# An antibody Fv against a DUF2577 protein

The target was a DUF2577 domain-containing protein from Bacillales, possibly a single domain of a longer chain.

Target sequence: MNIFRETLTANLEEIVKINSYNTTILNVGPADIFVNFDETATVESLLIPPNMGRTFNFSDRLIKNVHVISDKETLVQIDGMR

Starting Fv: VH: EVQLVESGGGLVQPKGSLKLSCAASGFPFQYVKMNWVRQAPGKGLEWVARILTKSRDYVTYYADSVKDRFTISRDDSQSMLYLQMNNLKTEDTAMYYCVRDFFQYWGQGTSVTVSS VL: DIQMTQSPASLSASVGETVTITCRASGNIGKYLAWFQQKQGKSPQLLVYNADNLNDGVPSRFSGSGSGTQYSLKINSLQPEDFGSYYCQHYYSYPWTFGGGTKLEIK

Backbone model:
Amino acid sequence: MNIFRETLTANLEEIVKINSYNTTILNVGPADIFVNFDETATVESLLIPPNMGRTFNFSDRLIKNVHVISDKETLVQIDGMR
Amino acid sequence: EVQLVESGGGLVQPKGSLKLSCAASGFPFQYVKMNWVRQAPGKGLEWVARILTKSRDYVTYYADSVKDRFTISRDDSQSMLYLQMNNLKTEDTAMYYCVRDFFQYWGQGTSVTVSS
Amino acid sequence: DIQMTQSPASLSASVGETVTITCRASGNIGKYLAWFQQKQGKSPQLLVYNADNLNDGVPSRFSGSGSGTQYSLKINSLQPEDFGSYYCQHYYSYPWTFGGGTKLEIK
């Protein structure tokens, strides 16, 4: 299992390669994050608030990259299970 | 409060070596990408090197002017960034800044003079 | 490698004037461009990132614009504290490069 853990820079999109049918995204905090899959993330993308994690399972779509952005500095953790 | 404090600068002869240090505090250093930027006296800014995080396998990048002579490294347990400079040339004379990604936080710099 | 051509190299203006500094990239940099201010004897400070996003704490009289290969920094209603040097930088591809700088002097 490859674990990505980095502090996001405010308003700069990070692109995390996962190459997986599932991913868990944890927002350690303290700011909201916005995520997308193989597409640009914007503040209109899926929101994950601080101290929350979400697991995404894609039945027939391999996700190559998680795109993530925040309007403030925040720590995120992202993994992909094979 | 984010703080970056460079040290290790000084006077060194051409072809000599010098190792710069940067002590970081006030943020989770191990999860932040880091850079060195330099400025020759009376000249503009030049990006020198960048090191990524453990999650990115500590991948490094260098400006062409310093590639194969300089090595950026980090010690996450001590929150330290380093720049090992070998085979120094007079054109390496500059103020060297420790810079946290994404260039929002700069240290005060440490001065390196390469002179015969 | 992408080179940044910054102009003008120096500029004199009076307090209250509006000035514009430009950077041209040798290839498309997709708005991955930042602007920095450096006052004499001080470390550089980030003004603008992603071509047009103002960094926190930067006065609203500063603004960035551009796309592709052409980018500009505009300073409205110039203040005495705005004198110093200004640099653009791209972060589209390695190596990252700065423009040559613009020295702004206030009359």

The site comprised strand residues F4 to T7, E14 to V16 and L75, together with loop residues I3, T9 to L12 and E73. Numbering runs sequentially along each chain and follows no antibody convention. Binder residues carry the prefix VH or VL, and unprefixed residues belong to the target. All structures and binding effects described here were computed, and none was measured.

Each mutant was made from, and compared with, the parent sequence, meaning the best design up to that point.

## VL Y91F

VL Y91, in CDR-L3, only grazed L12. The predicted binding outlook for phenylalanine was negative, and the replacement was dropped. The mutant could not be placed reliably on the target. The hydroxyl may have mattered, although so light a contact did not explain why.

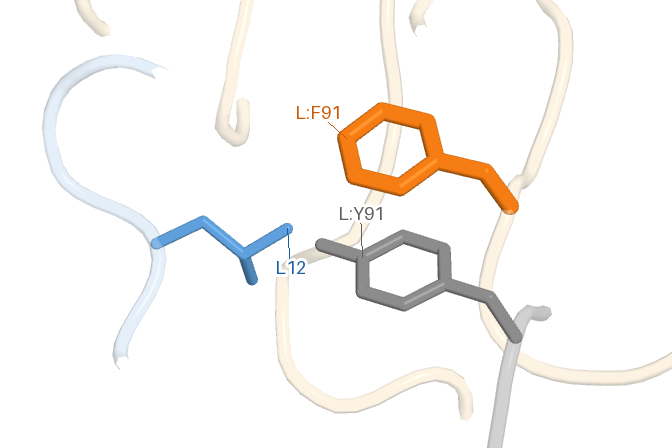
VL Y91F beside L12, with the old side chain gray, the new one orange and target residues blue. Each close-up shows one of several predicted models, with close polar atoms joined by dashes; a bond that most other predictions lack is treated as absent in the text.

## VH F102M + VL N53F

VH F102, in CDR-H3, lay against T9 and L12, while VL N53, in CDR-L2, scarcely reached N11. According to the prediction, the pair made the binder better at holding the target, and this mutant became the parent sequence.

VH M102 kept only the T9 contact, and VL F53 packed against N11. VH D101 gained packing and a hydrogen bond with T9, but also approached the like charge of E73. The new ring may have covered the target loop more fully, though neither replacement could be credited alone.

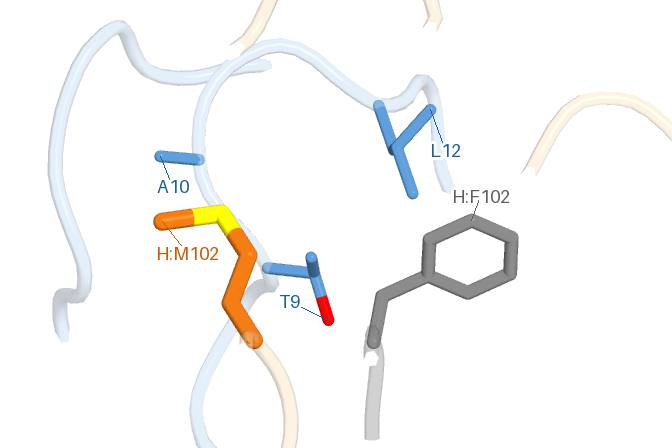
VH F102M with T9, A10 and L12.

## VL Y49L

The framework residue VL Y49 rested on A10 in the parent sequence. After its replacement by leucine, the computed affinity was about the same, and tyrosine was retained. Leucine merely brushed T9 and A10, suggesting that the ring's packing had contributed little.

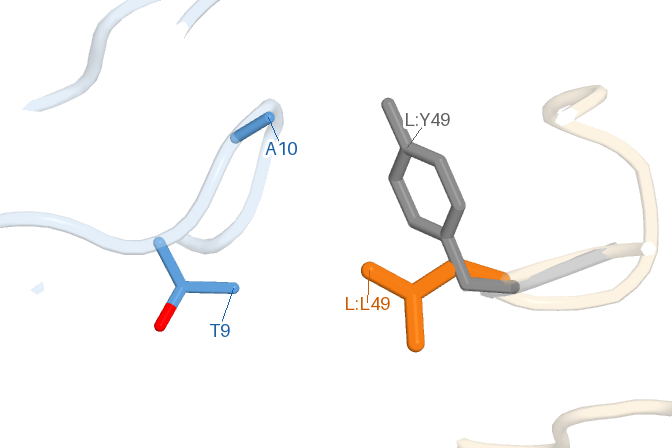
VL Y49L near T9 and A10, with the old binder laid onto the new pose.

## VH S55D + VH R56H

Both CDR-H2 residues packed against F4. VH S55 also hydrogen-bonded to the R5 backbone, while VH R56 formed salt bridges with E6 and E14 and bonded to the I15 backbone. The modelled binding outlook was strongly negative, and the pair was discarded.

No dependable binding mode emerged. Exchanging arginine for a mostly neutral histidine and adding an acid beside it probably suited the target's glutamates poorly.

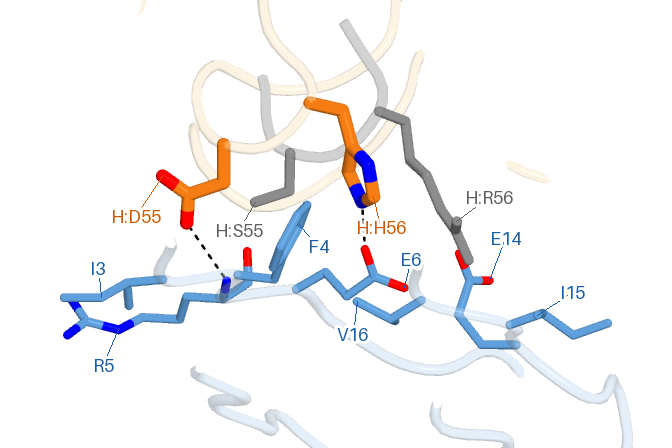
VH S55D + VH R56H with I3 to E6 and E14 to V16.

## VH R50T + VL N50Y

VH R50, in CDR-H2, made marginal contact with T9. VL N50, in CDR-L2, hydrogen-bonded to the A10 backbone and lay against N11. The mutant was predicted to be far worse at holding the target and was set aside.

Its position on the target was uncertain. Tyrosine may have disrupted the backbone bond, or the arginine may have had an indirect role.

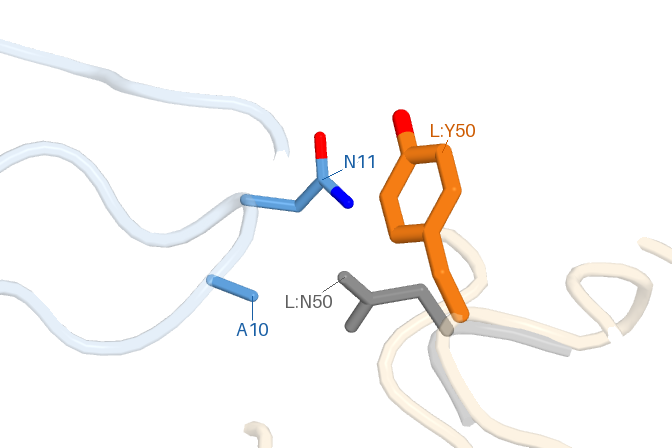
VL N50Y near A10 and N11, with the mutant laid onto the earlier design's pose.

## VH M102Y

VH M102 packed against T9 alone. After the change to tyrosine, the predicted affinity was higher, and the replacement was carried forward.

The ring reached both T9 and L12, plausibly fitting this loop better. VH Q104 gained packing and a hydrogen bond with T9, and VH R56 took over from VH K33 in packing against E6. VH D101 lost its T9 packing but also its close approach to E73, which may have eased repulsion.

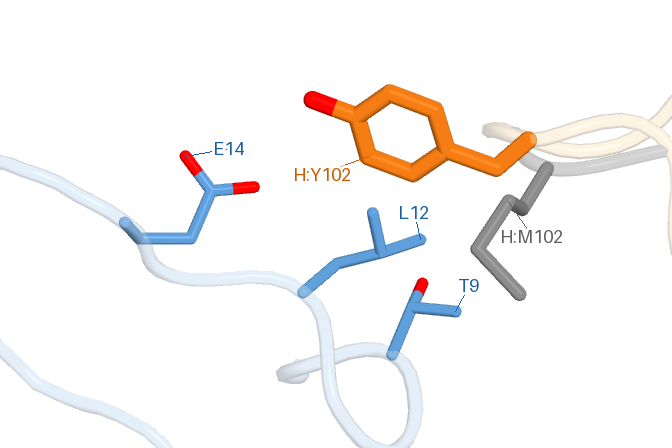
VH M102Y with T9, L12 and E14, the old binder laid onto the new pose.

## VH Y102F

This replacement removed the hydroxyl from the ring covering T9 and L12. Its computed binding outlook was negative, so tyrosine stayed.

Phenylalanine touched the same residues, but VH D101 and VH Q104 lost their hydrogen bonds to T9, and VH R56 its packing against E6. The hydroxyl thus appeared to help position the surrounding interface.

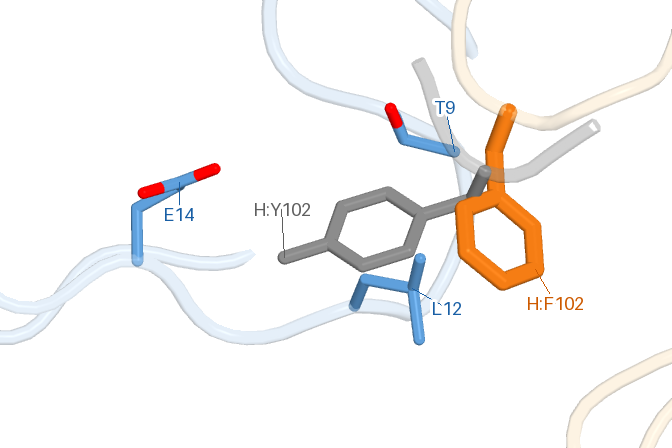
VH Y102F with T9, L12 and E14.

## VL N50F

VL N50 now hydrogen-bonded to the N11 backbone. According to the prediction, phenylalanine weakened the binder's hold, and it was not kept.

The ring settled against L12, the backbone bond disappeared, and VH Q104 ceased to pack against T9. The new hydrophobic contact apparently did not repay these losses.

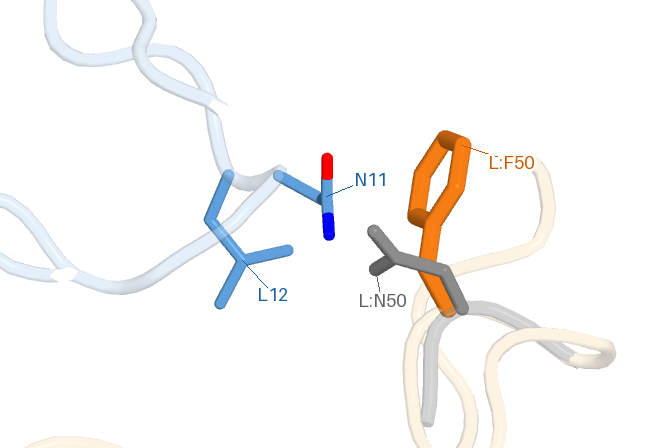
VL N50F with N11 and L12.

## VH Y31F + VH R100S

VH Y31, in CDR-H1, packed against R5, E6 and L75, hydrogen-bonded to R5 and paired its backbone with that of T7. VH R100, in CDR-H3, formed a salt bridge with E73. After both replacements, the expected affinity was far lower, and the parent sequence stood.

No trustworthy complex was obtained. Loss of the hydroxyl, the salt bridge or both could have been responsible.

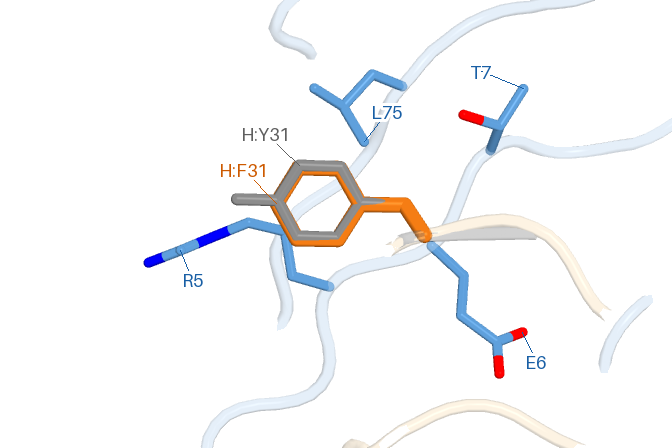
VH Y31F with R5, E6, T7 and L75.

## VH D101S

VH D101, in CDR-H3, hydrogen-bonded to T9. The predicted binding outlook for serine was roughly neutral, and aspartate remained. Serine only skimmed T9, which suggested that the bond brought little net benefit, perhaps because holding a charge at the interface also had a cost.

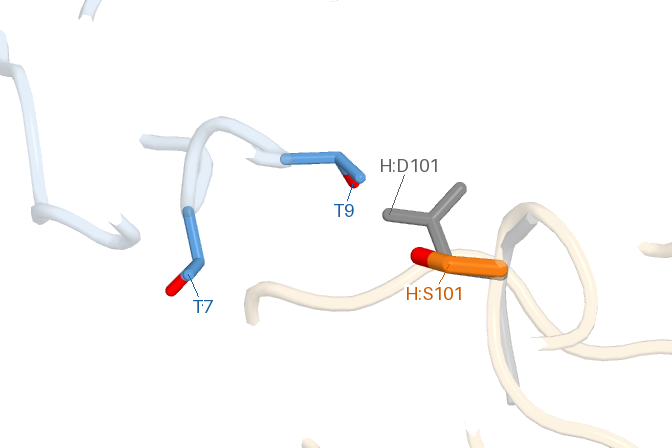
VH D101S with T7 and T9.

## VH P28D + VH T53Y

VH P28, in CDR-H1, lay just within reach of T7, and VH T53, in CDR-H2, packed against E6 and hydrogen-bonded to it. In the prediction, this pair left the binder far worse at holding the target, and it was rejected.

VH D28 found no steady partner. VH Y53 preserved the E6 contacts, but VH R56 lost its packing there, and VH D101 and VH Q104 lost their bonds to T9. The ring may have crowded its neighbours, or removing proline may have loosened CDR-H1.

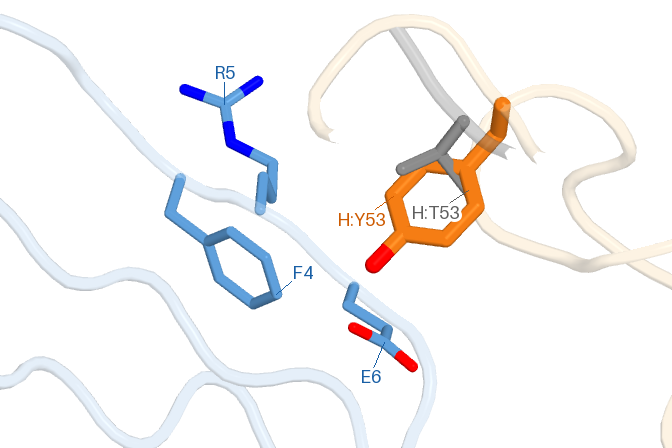
VH T53Y with F4, R5 and E6.

## VH P28Y + VH T53R

The same proline near T7 and threonine on E6 became tyrosine and arginine. After these replacements, the modelled affinity was much lower, and neither was retained.

VH Y28 reached L75, and VH R53 formed salt bridges with E6 and E14. VH S55 gained a bond to E6, while VL Y32 and VL Y49 packed against L12 and A10, respectively. However, VH K33 lost its salt bridge with E6, VH S55 its bond to the R5 backbone, and VH R56 its packing against F4. The added arginine may have competed for glutamates that already had partners, and the missing proline was again a possible cause.

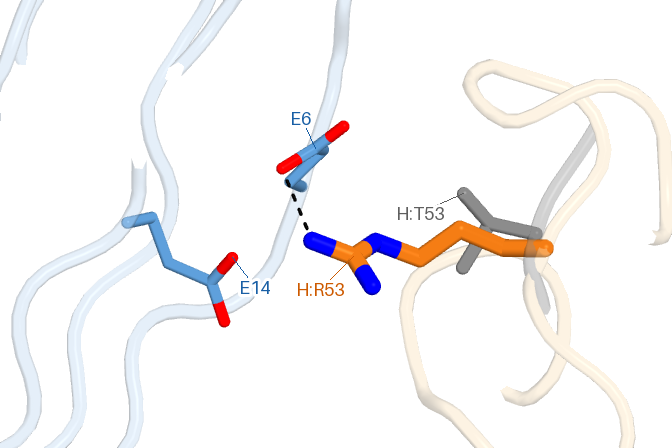
VH T53R with E6 and E14.

## VH R56F + VL Y91N

VH R56 paired with E6 and E14, packed against F4 and E6, and bonded to the I15 backbone. VL Y91 by now rested on L12. The computed binding outlook was strongly negative, leaving the parent sequence unchanged.

The mutant had no well-defined placement. Phenylalanine could not supply arginine's polar interactions, and asparagine offered L12 less surface, so either may have contributed.

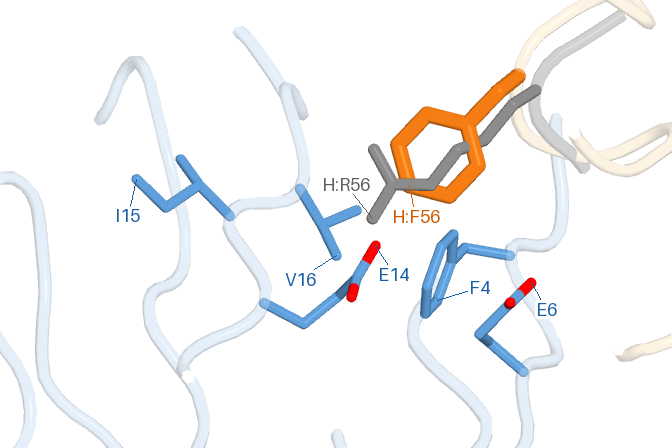
VH R56F with F4, E6, E14, I15 and V16.

## VH Y31L + VH K33G

In CDR-H1, VH Y31 engaged R5 to T7 and L75, while VH K33 formed salt bridges with E6 and E14. The prediction indicated a far poorer hold on the target, and the mutant was abandoned.

Its contacts could not be assigned with confidence. Removing a ring and a positive charge together probably cost the loop much of its complementarity.

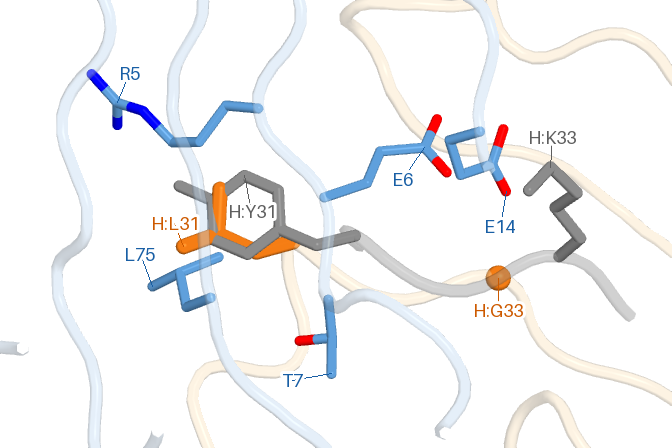
VH Y31L + VH K33G with R5, E6, T7, E14 and L75.

## VH S55L + VL Y91R

VH S55 sat against F4 and bonded to the R5 backbone, and VL Y91 contacted L12. After the replacements, the predicted affinity was far lower, and both were dropped.

No convincing arrangement was found. Leucine lacked serine's hydroxyl, and arginine would have brought charge beside a hydrophobic residue. Either was a plausible cause.

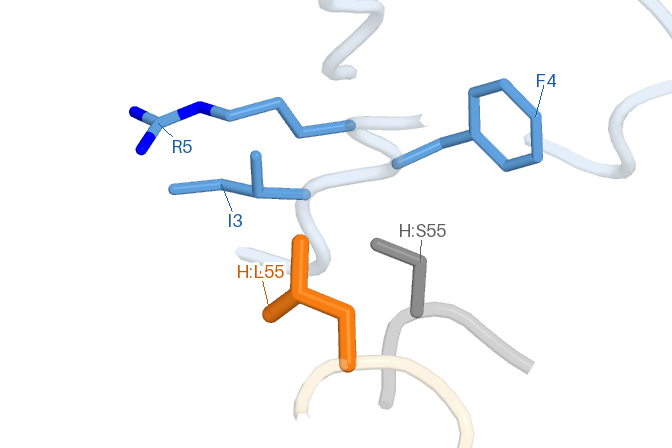
VH S55L with I3, F4 and R5.

## VH V32H

VH V32, in CDR-H1, packed against T7. The predicted binding outlook for histidine was positive, and the replacement was adopted.

Histidine kept the packing and added a hydrogen bond to T7, probably a better match for a polar threonine. The gain came even though VH D101 and VH Q104 lost their interactions with T9 and VH D101 again approached E73.

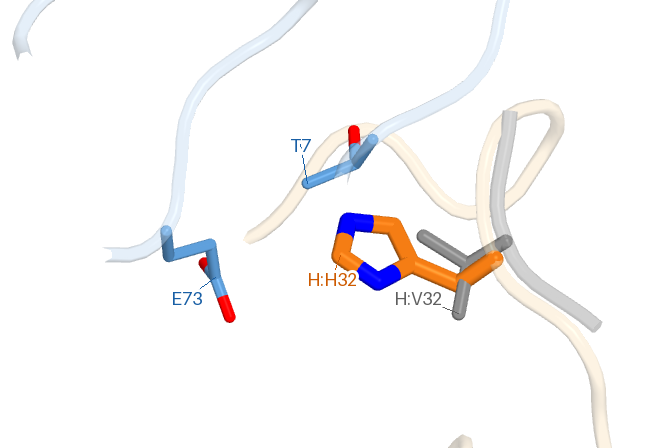
VH V32H with T7 and E73.

## VH V32H + VH F102Y + VL N53F

The best design carried these three replacements relative to the start.

Final Fv: VH: EVQLVESGGGLVQPKGSLKLSCAASGFPFQYHKMNWVRQAPGKGLEWVARILTKSRDYVTYYADSVKDRFTISRDDSQSMLYLQMNNLKTEDTAMYYCVRDYFQYWGQGTSVTVSS VL: DIQMTQSPASLSASVGETVTITCRASGNIGKYLAWFQQKQGKSPQLLVYNADFLNDGVPSRFSGSGSGTQYSLKINSLQPEDFGSYYCQHYYSYPWTFGGGTKLEIK

It was predicted to bind far better than the starting Fv. Its interface was modelled with confidence and included a hydrogen bond from VH Y102 to E14, another possible reason for the hydroxyl's value.

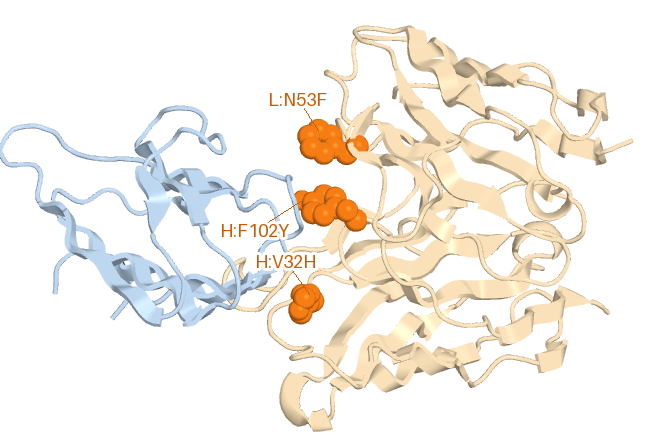
The final complex, with the target pale blue, the binder pale orange and side chains that differ from the start as orange spheres.

## What the target wanted from a binder

The predictions favored positive charges at VH K33 and VH R56 facing E6 and E14, and at VH R100 facing E73. Along the F4 to T7 strand, they favored tyrosine at VH 31 and small hydroxyl-bearing residues at VH 53 and VH 55. These preferences rested on contacts and paired replacements, so their individual weights remained uncertain.

Single replacements supported histidine at VH 32 for T7, tyrosines at VH 102 and VL 91 around L12, and asparagine at VL 50 for the target's loop backbone. Phenylalanine at VL 53 was favored only as part of a pair, while VL 49 and VH 101 each tolerated the replacement tried.

The changes to avoid, on these predictions, were removing the glutamates' partners, stripping hydroxyls from the favored tyrosines, and putting bulky residues where small polar ones already bonded to the target.